Substitutions in a minibinder against a NIPSNAP family protein

The target is a NIPSNAP family protein from Micromonosporaceae, or possibly one domain of it: MITCVVHYVIDPAQIEAFERFAREWMRLVAKHGGVHHGYFLPAEGASDRAEALFSFESLAAYERYRTRFGNDPEFVAADQIREDSGCVLRYERTFMRPFLPST

The starting design is a helical minibinder of 92 residues: QYDEDRLQMVIGFIEQMKKGEAEEEYLKIYKIQLDMMEKILSKEKPEQKKRFAEYVKEMKKSKTVEEMRKVFLEFMEEFPGIEELLKELLNQ

In silico complex, binder last:
């Protein structure tokens, strides 16, 4: 199991557009075999940082998802929320080993 | 450095057109991916910028996926290394 952590710098004035983007992205990650753990939005402290976490069985499974991601036009539609609003100023990904609560 | 998500979207567009898997309902979205592709290619190969713009303009005039794919295949014949270039950019 590998977890992709997406570190966003966002425009706080565009938080509602970011939420619309995030909702679509969570659905699309799940559609393509990922488990999305959610978006974590500003509450106290910095107003311009958000985190998203989602997991795949392996880094190889993540790479296959990235290939299929490029073939689904719904990802382009979700990206247009980012482009049209300017809600995401930049992002980067780090890959971490999950240590999650038992269910 | 290029937006990783948009690089993937352009590569995905190329693969769908090559395989004949593109769908009519997404024609407007393919035109967005064409704009992404033009921006990236014009930066990487500025000497070919006018040729890229000519092909993208012609593809955006298309009313069907079949019309767009016909122009796309001509584009790939003139510039056969485009997909490999984009994949190399992902690995930087």
């Amino acid at each position: 199991m590998i977890t992709c952590v997406v570190h966003y710098v966002i425009d706080p004035a565009q938080i509602e557009a970011f939420e619309r983007f995030a909702r679509e992205w969570m659905r699309l990650v799940a559609k393509h075999g990922g488990v999305h753990h959610g978006y974590f939005l500003p509450a106290e402290g910095a107003s311009d940082r958000a985190e998203a976490l989602f997991s795949f069985e392996s880094l190889a499974a993540y790479e296959r998802y990235r290939t299929r991601f490029g073939n689904d036009p719904e990802f382009v539609a979700a990206d247009q929320i980012r482009e049209d609003s300017g809600c995401v100023l930049r992002y980067e990904r780090t890959f971490m080993r999950p240590f999650l609560p038992s269910t | 450095q290029y937006d990783e998500d948009r690089l993937q979207m352009v590569i995905g567009f190329i693969e769908q057109m090559k395989k004949g898997e593109a769908e009519e309902e997404y024609l407007k979205i393919y035109k967005i991916q064409l704009d992404m592709m033009e921006k990236i290619l014009s930066k990487e190969k500025p000497e070919q910028k006018k040729r890229f713009a000519e092909y993208v303009k012609e593809m955006k005039k298309s009313k069907t996926v079949e019309e767009m794919r016909k122009v796309f295949l001509e584009f790939m014949e003139e510039f056969p290394g485009i997909e490999e270039l984009l994949k190399e950019l992902l690995n930087q």

The site on the target combines a hydrophobic surface (W25, F69, P73, F75 and V76), basic residues (R66, R82 and R93) and acidic ones (D79 and E83), with Y91 on a neighboring strand. The binder meets it mainly through its N-terminus and first two helices. All structures and binding effects described here come from computation rather than experiment. Each trial is compared with the parent sequence, the best design so far, and positions of substitution always refer to the binder.

Trial 1 changes D to F at position 5, Y to I at position 30 and M to I at position 36, and predicted affinity falls sharply. In helix 1, D5 forms salt bridges with target R66, R82 and R93 and hydrogen bonds with Y91. Phenylalanine lies against target W25, F69, F75 and D79 but supplies none of these polar links, a likely cost. The isoleucines lose what were only marginal contacts.

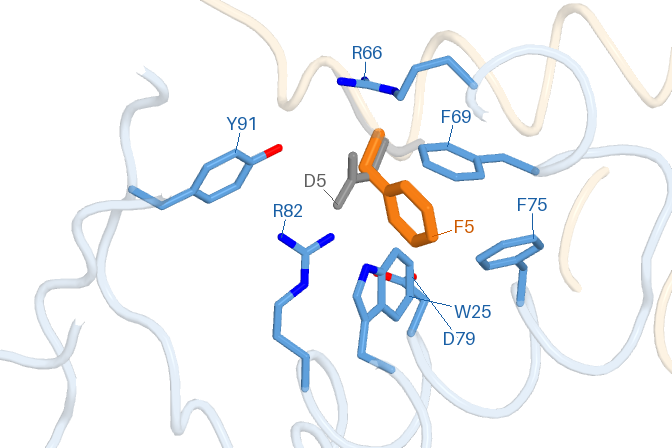
D to F at position 5 near target W25, F69 and R82, with the old side chain gray, the new one orange and target residues blue. The close-ups each come from a single predicted structure, whose polar contacts are dashed; the text counts only contacts that most of the models share.

Trial 2 combines E to R at position 4, D to N at position 5, R to T at position 6 and I to Y at position 32. It ranks far worse. Binder E4 pairs with target R93, whereas arginine there faces the like charge of R66. N5 hydrogen bonds to target Y91 and R93 but cannot form salt bridges, and T6 gives up those to target D79 and E83. The wider contact made by Y32 apparently cannot compensate.

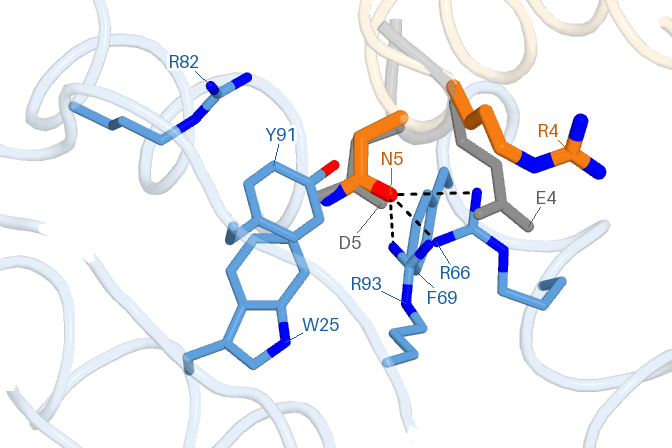
D to N at position 5 and E to R at position 4, with target R66, Y91 and R93.

Trial 3 substitutes D to N at position 3, M to V at position 9, F to Y at position 13 and I to F at position 29. The set is predicted to be strongly deleterious, and no reliable complex emerges. In the parent sequence, M9 rests on target F69, F75, V76 and D79. Valine may be too short to do so, but without a trustworthy structure this is conjecture.

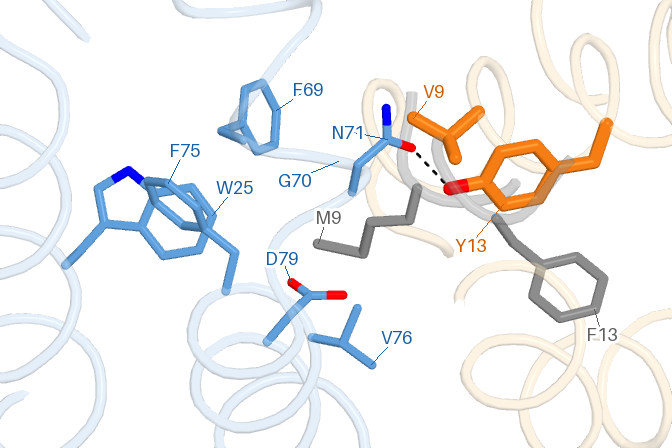
M to V at position 9 and F to Y at position 13, with target F69, G70, F75 and V76.

In trial 4, with E to Q at position 15, I to Y at position 29, I to E at position 32 and Q to F at position 33, predicted binding is greatly reduced. The new aromatics retain the old contacts, Y29 with target P73 and V76 and F33 with V76. E32, however, leaves target V76 and only grazes Q80, suggesting that a charge covers this surface poorly. Binder D5 also loses its bridge to target R82.

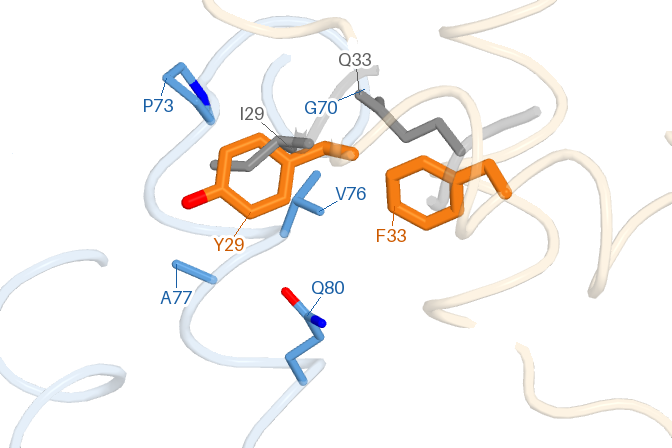
I to Y at position 29 and Q to F at position 33, with target P73 and V76.

Trial 5 makes D to E at position 5, I to W at position 32 and Q to R at position 33, and it ranks much worse. E5 keeps the bridges to target R82 and R93 but loses R66 and the backbone hydrogen bond to Y91, so length may matter as well as charge. W32 shifts from target V76 toward A77. A new bridge from R33 to target D79 does not rescue the variant.

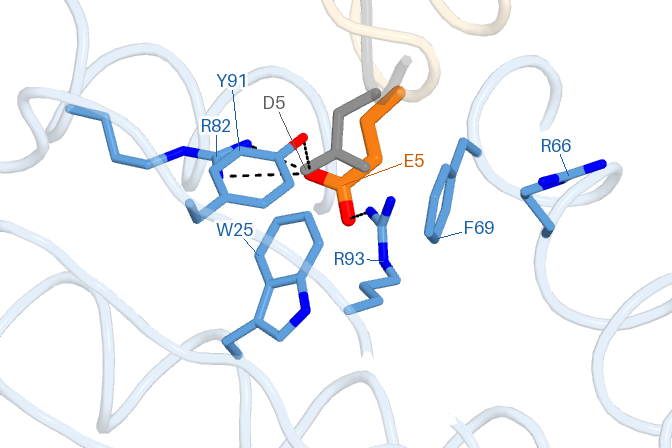
D to E at position 5, with target R66, R82, Y91 and R93.

Trial 6 introduces E to P at position 4, F to M at position 13, Y to R at position 26 and Q to E at position 33. Predicted affinity drops steeply. Proline removes the bridge to target R93, and neighboring D5 loses its backbone hydrogen bond to target Y91, perhaps because proline constrains the start of the helix. In the loop, R26 trades the tyrosine's contact with target P73 for a hydrogen bond to the N71 backbone.

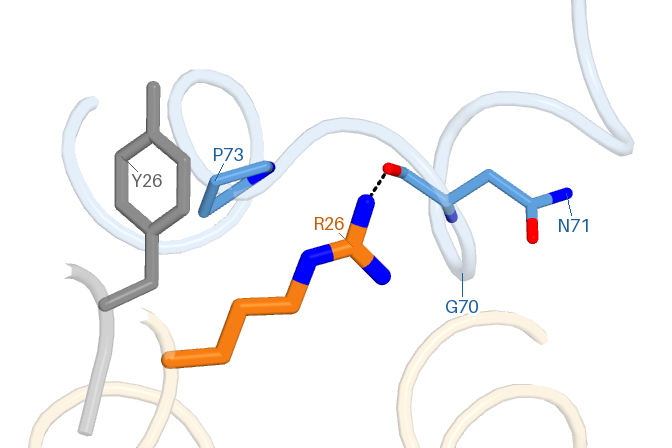
Y to R at position 26, with target G70, N71 and P73.

Trial 7, comprising D to L at position 5, E to W at position 15 and M to I at position 36, is predicted to be highly deleterious. Leucine touches target W25 and Y91 but leaves the arginines without the aspartate's charge, and binder M9 slips off target F69. W15 gains contact with target N71. As in trial 1, hydrophobic contact seems a poor exchange for the polar network of D5.

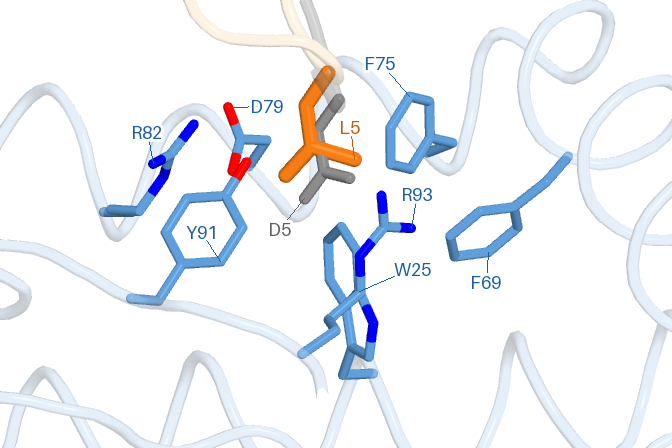
D to L at position 5, with target W25, R82, Y91 and R93.

Trial 8 changes R to K at position 6, K to Q at position 18, E to L at position 38 and E to Y at position 83. Predicted binding is improved, and this becomes the parent sequence. Lysine preserves the bridges to target D79 and E83, although it sits near R82. The other substitutions make no stable contact with the target. Binder D3 replaces D5 as the partner of target R82, and the E4 backbone gains a hydrogen bond to target Y91. These shifts do not reveal which substitution helps.

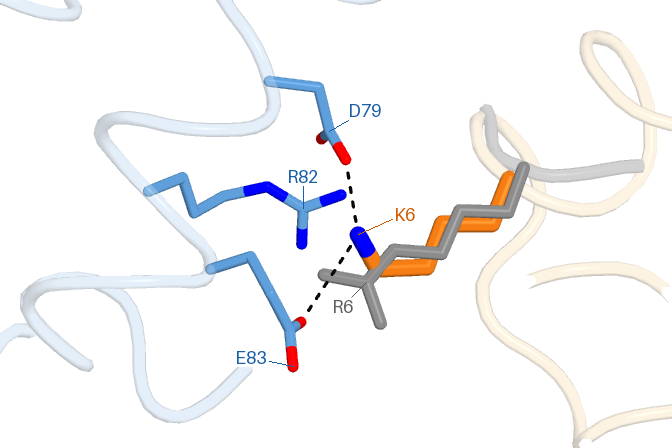
R to K at position 6, with target D79, R82 and E83.

Trial 9 carries E to P at position 4, Q to E at position 8, Q to P at position 16 and E to K at position 77. It ranks far worse and yields no dependable binding arrangement. In the parent sequence, E4 holds target Y91 and R93, and Q16 hydrogen bonds to target G70 and N71. Proline lacks both their polar side chains and a backbone NH, so it could disrupt these links and helix 1 itself.

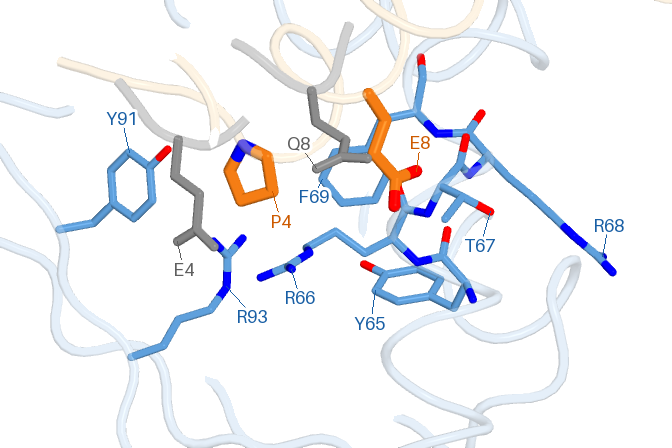
Q to E at position 8 and E to P at position 4, laid onto the earlier design's pose, with target R66, F69, Y91 and R93.

With E to Q at position 4, Q to S at position 8, M to V at position 9 and Y to M at position 26, trial 10 shows a large fall in predicted affinity. Its placement on the target is uncertain. Plausibly, Q4 forfeits the charge that pairs with target R93, while the shorter S8 and V9 leave target F69 uncovered.

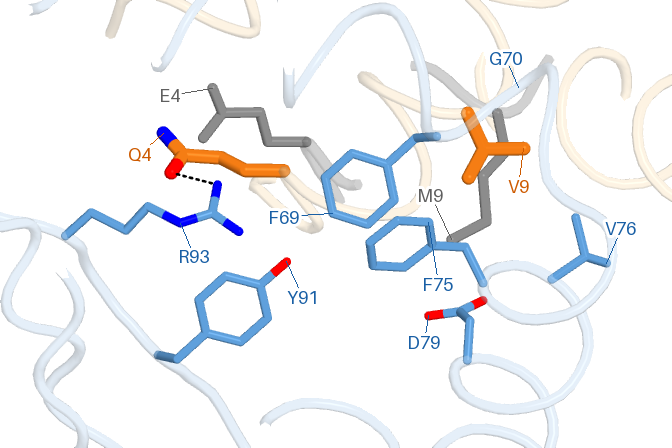
M to V at position 9 and E to Q at position 4, with target F69, V76 and R93.

Trial 11 joins D to N at position 3, D to W at position 5, K to R at position 6 and I to H at position 32. Predicted binding is severely reduced, again without a credible complex. The acids that pair with target R82 and R93 from positions 3 and 5 are both gone, and tryptophan may crowd the space beside target F69 and Y91.

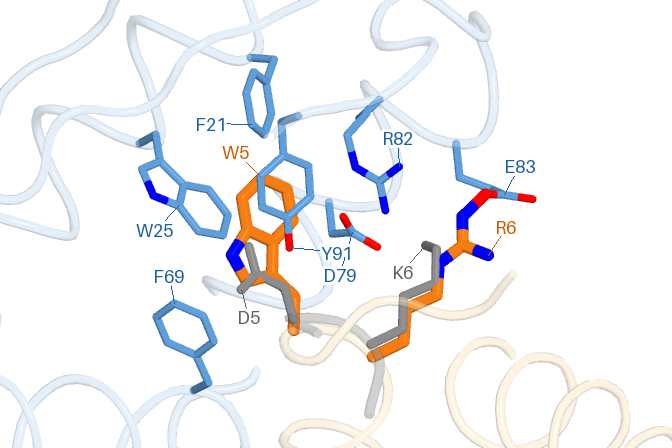
D to W at position 5 and K to R at position 6, with target F69, D79, R82 and Y91.

Trial 12 makes D to Y at position 3, Q to K at position 8 and K to H at position 39, and it ranks far below the parent sequence. Y3 loses the aspartate's hold on target R82 and Y91, K8 brings positive charge beside target R66, and H39 drops a bridge to target E83. Binder E4 also releases target Y91 and R93. Poorer charge matching is a reasonable explanation.

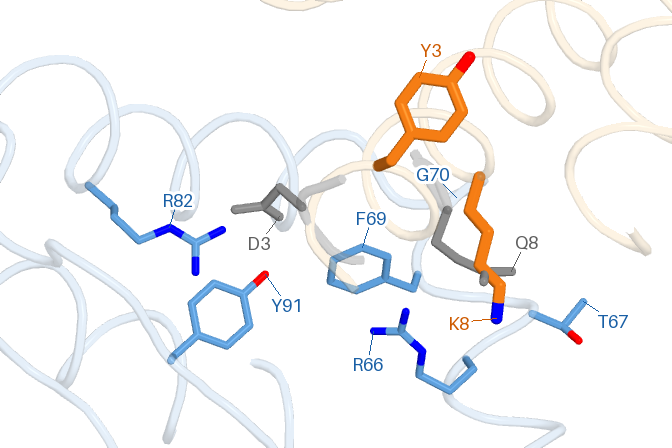
Q to K at position 8 and D to Y at position 3, with target R66, R82 and Y91.

Trial 13 changes E to P at position 4, K to R at position 6 and K to A at position 49, which together are predicted to be very deleterious. R6 maintains the bridges to target D79 and E83, and position 49 lies off the interface. Proline is the likeliest cause: its backbone bonds to target R66, but the R93 bridge is lost, along with the backbone bonds from positions 4 and 5 to target Y91.

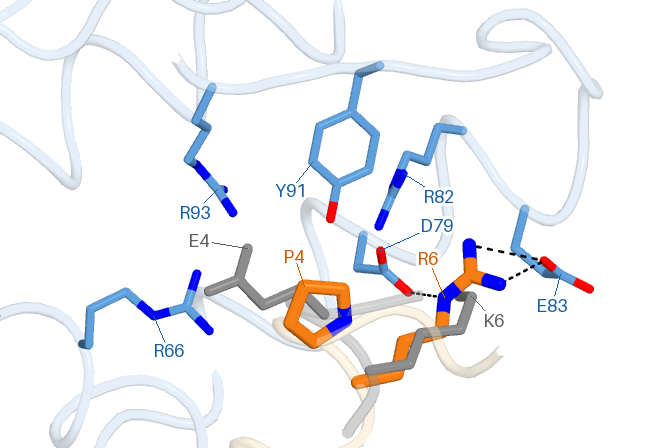
K to R at position 6 and E to P at position 4, with target D79, E83, Y91 and R93.

In trial 14, with M to F at position 9, Y to H at position 26 and I to V at position 29, predicted affinity rises, giving a new parent sequence. All three keep their predecessors' partners. F9 lies against target F69, F75, V76 and D79, where a rigid aromatic ring may fit more snugly than flexible methionine. Binder D5 also regains target R82 from D3. The contribution of F9 is not isolated.

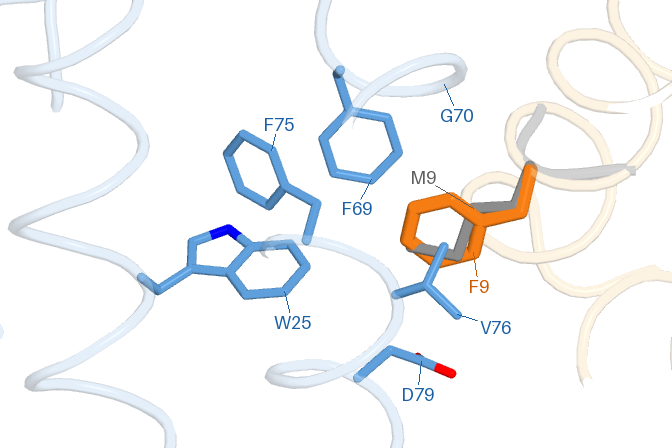
M to F at position 9, with target F69, F75, V76 and D79.

Trial 15 substitutes D to E at position 3, F to Y at position 13 and E to Q at position 15, and predicted binding is reduced. The longer E3 reaches target R82 but also approaches the like charges of D79 and E83, and binder E4 loses target R93. These costs may outweigh a new hydrogen bond from Q15 to target N71. Y13, like phenylalanine, only brushes target G70.

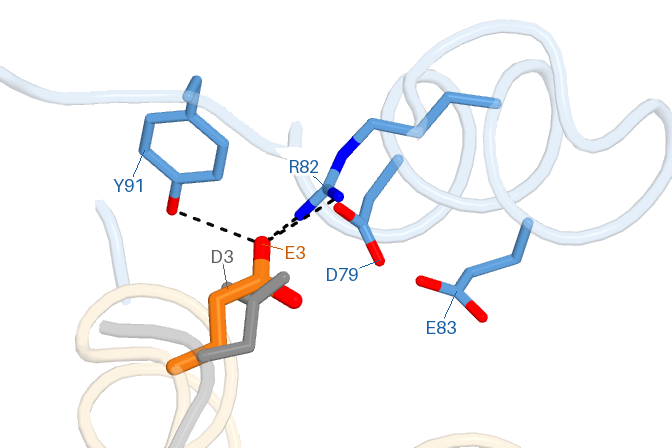
D to E at position 3, with target D79, R82, E83 and Y91.

Trial 16 changes Q to E at position 8, H to Y at position 26 and V to I at position 29. It is predicted to be beneficial and is carried forward. E8 still lies against target R66 and F69 but replaces a hydrogen bond to the R66 backbone with a salt bridge, a plausible source of the gain. The other substitutions restore starting residues, with I29 reaching target A77. Glutamate at position 8 also appears in trial 9, where the accompanying prolines probably mask any benefit.

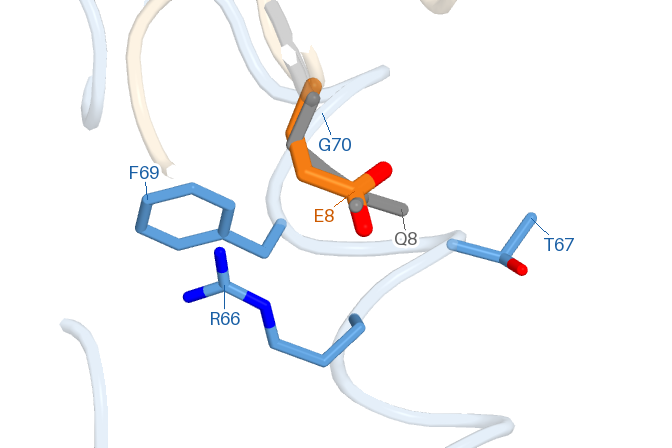
Q to E at position 8, with target R66, T67, F69 and G70.

The design from trial 16 is the best overall, with a confidently predicted interface and a far better rank than the start: QYDEDKLEFVIGFIEQMQKGEAEEEYLKIYKIQLDMMLKILSKEKPEQKKRFAEYVKEMKKSKTVEEMRKVFLEFMEEFPGIYELLKELLNQ

It retains K6, Q18, L38 and Y83 from trial 8, F9 from trial 14 and E8 from trial 16.

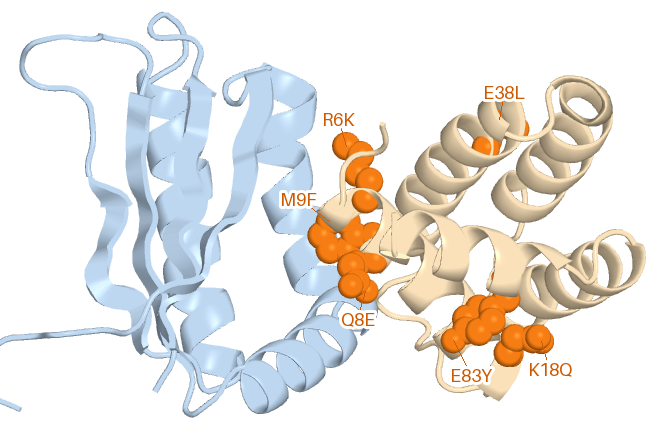
The final complex, with the target pale blue, the binder pale orange and side chains that differ from the start as orange spheres.

Although substitutions are only compared in groups, the predictions favor a consistent pattern. Binder D3, E4, D5 and E8 present acids to target R82, R93 and R66, with positions 3 to 5 also holding Y91, while K6 answers target D79 and E83. Position 9 suits a large hydrophobic side chain, preferably phenylalanine, against target F69, F75 and V76. Binder Y26, I29 and I32 cover the target surface from P73 to Q80, and polar residues at positions 15 and 16 meet target N71. The predictions argue against replacing D5, even with glutamate or asparagine, against proline in helix 1, against valine at position 9, and against positive charge at positions 4 and 8 beside target R66.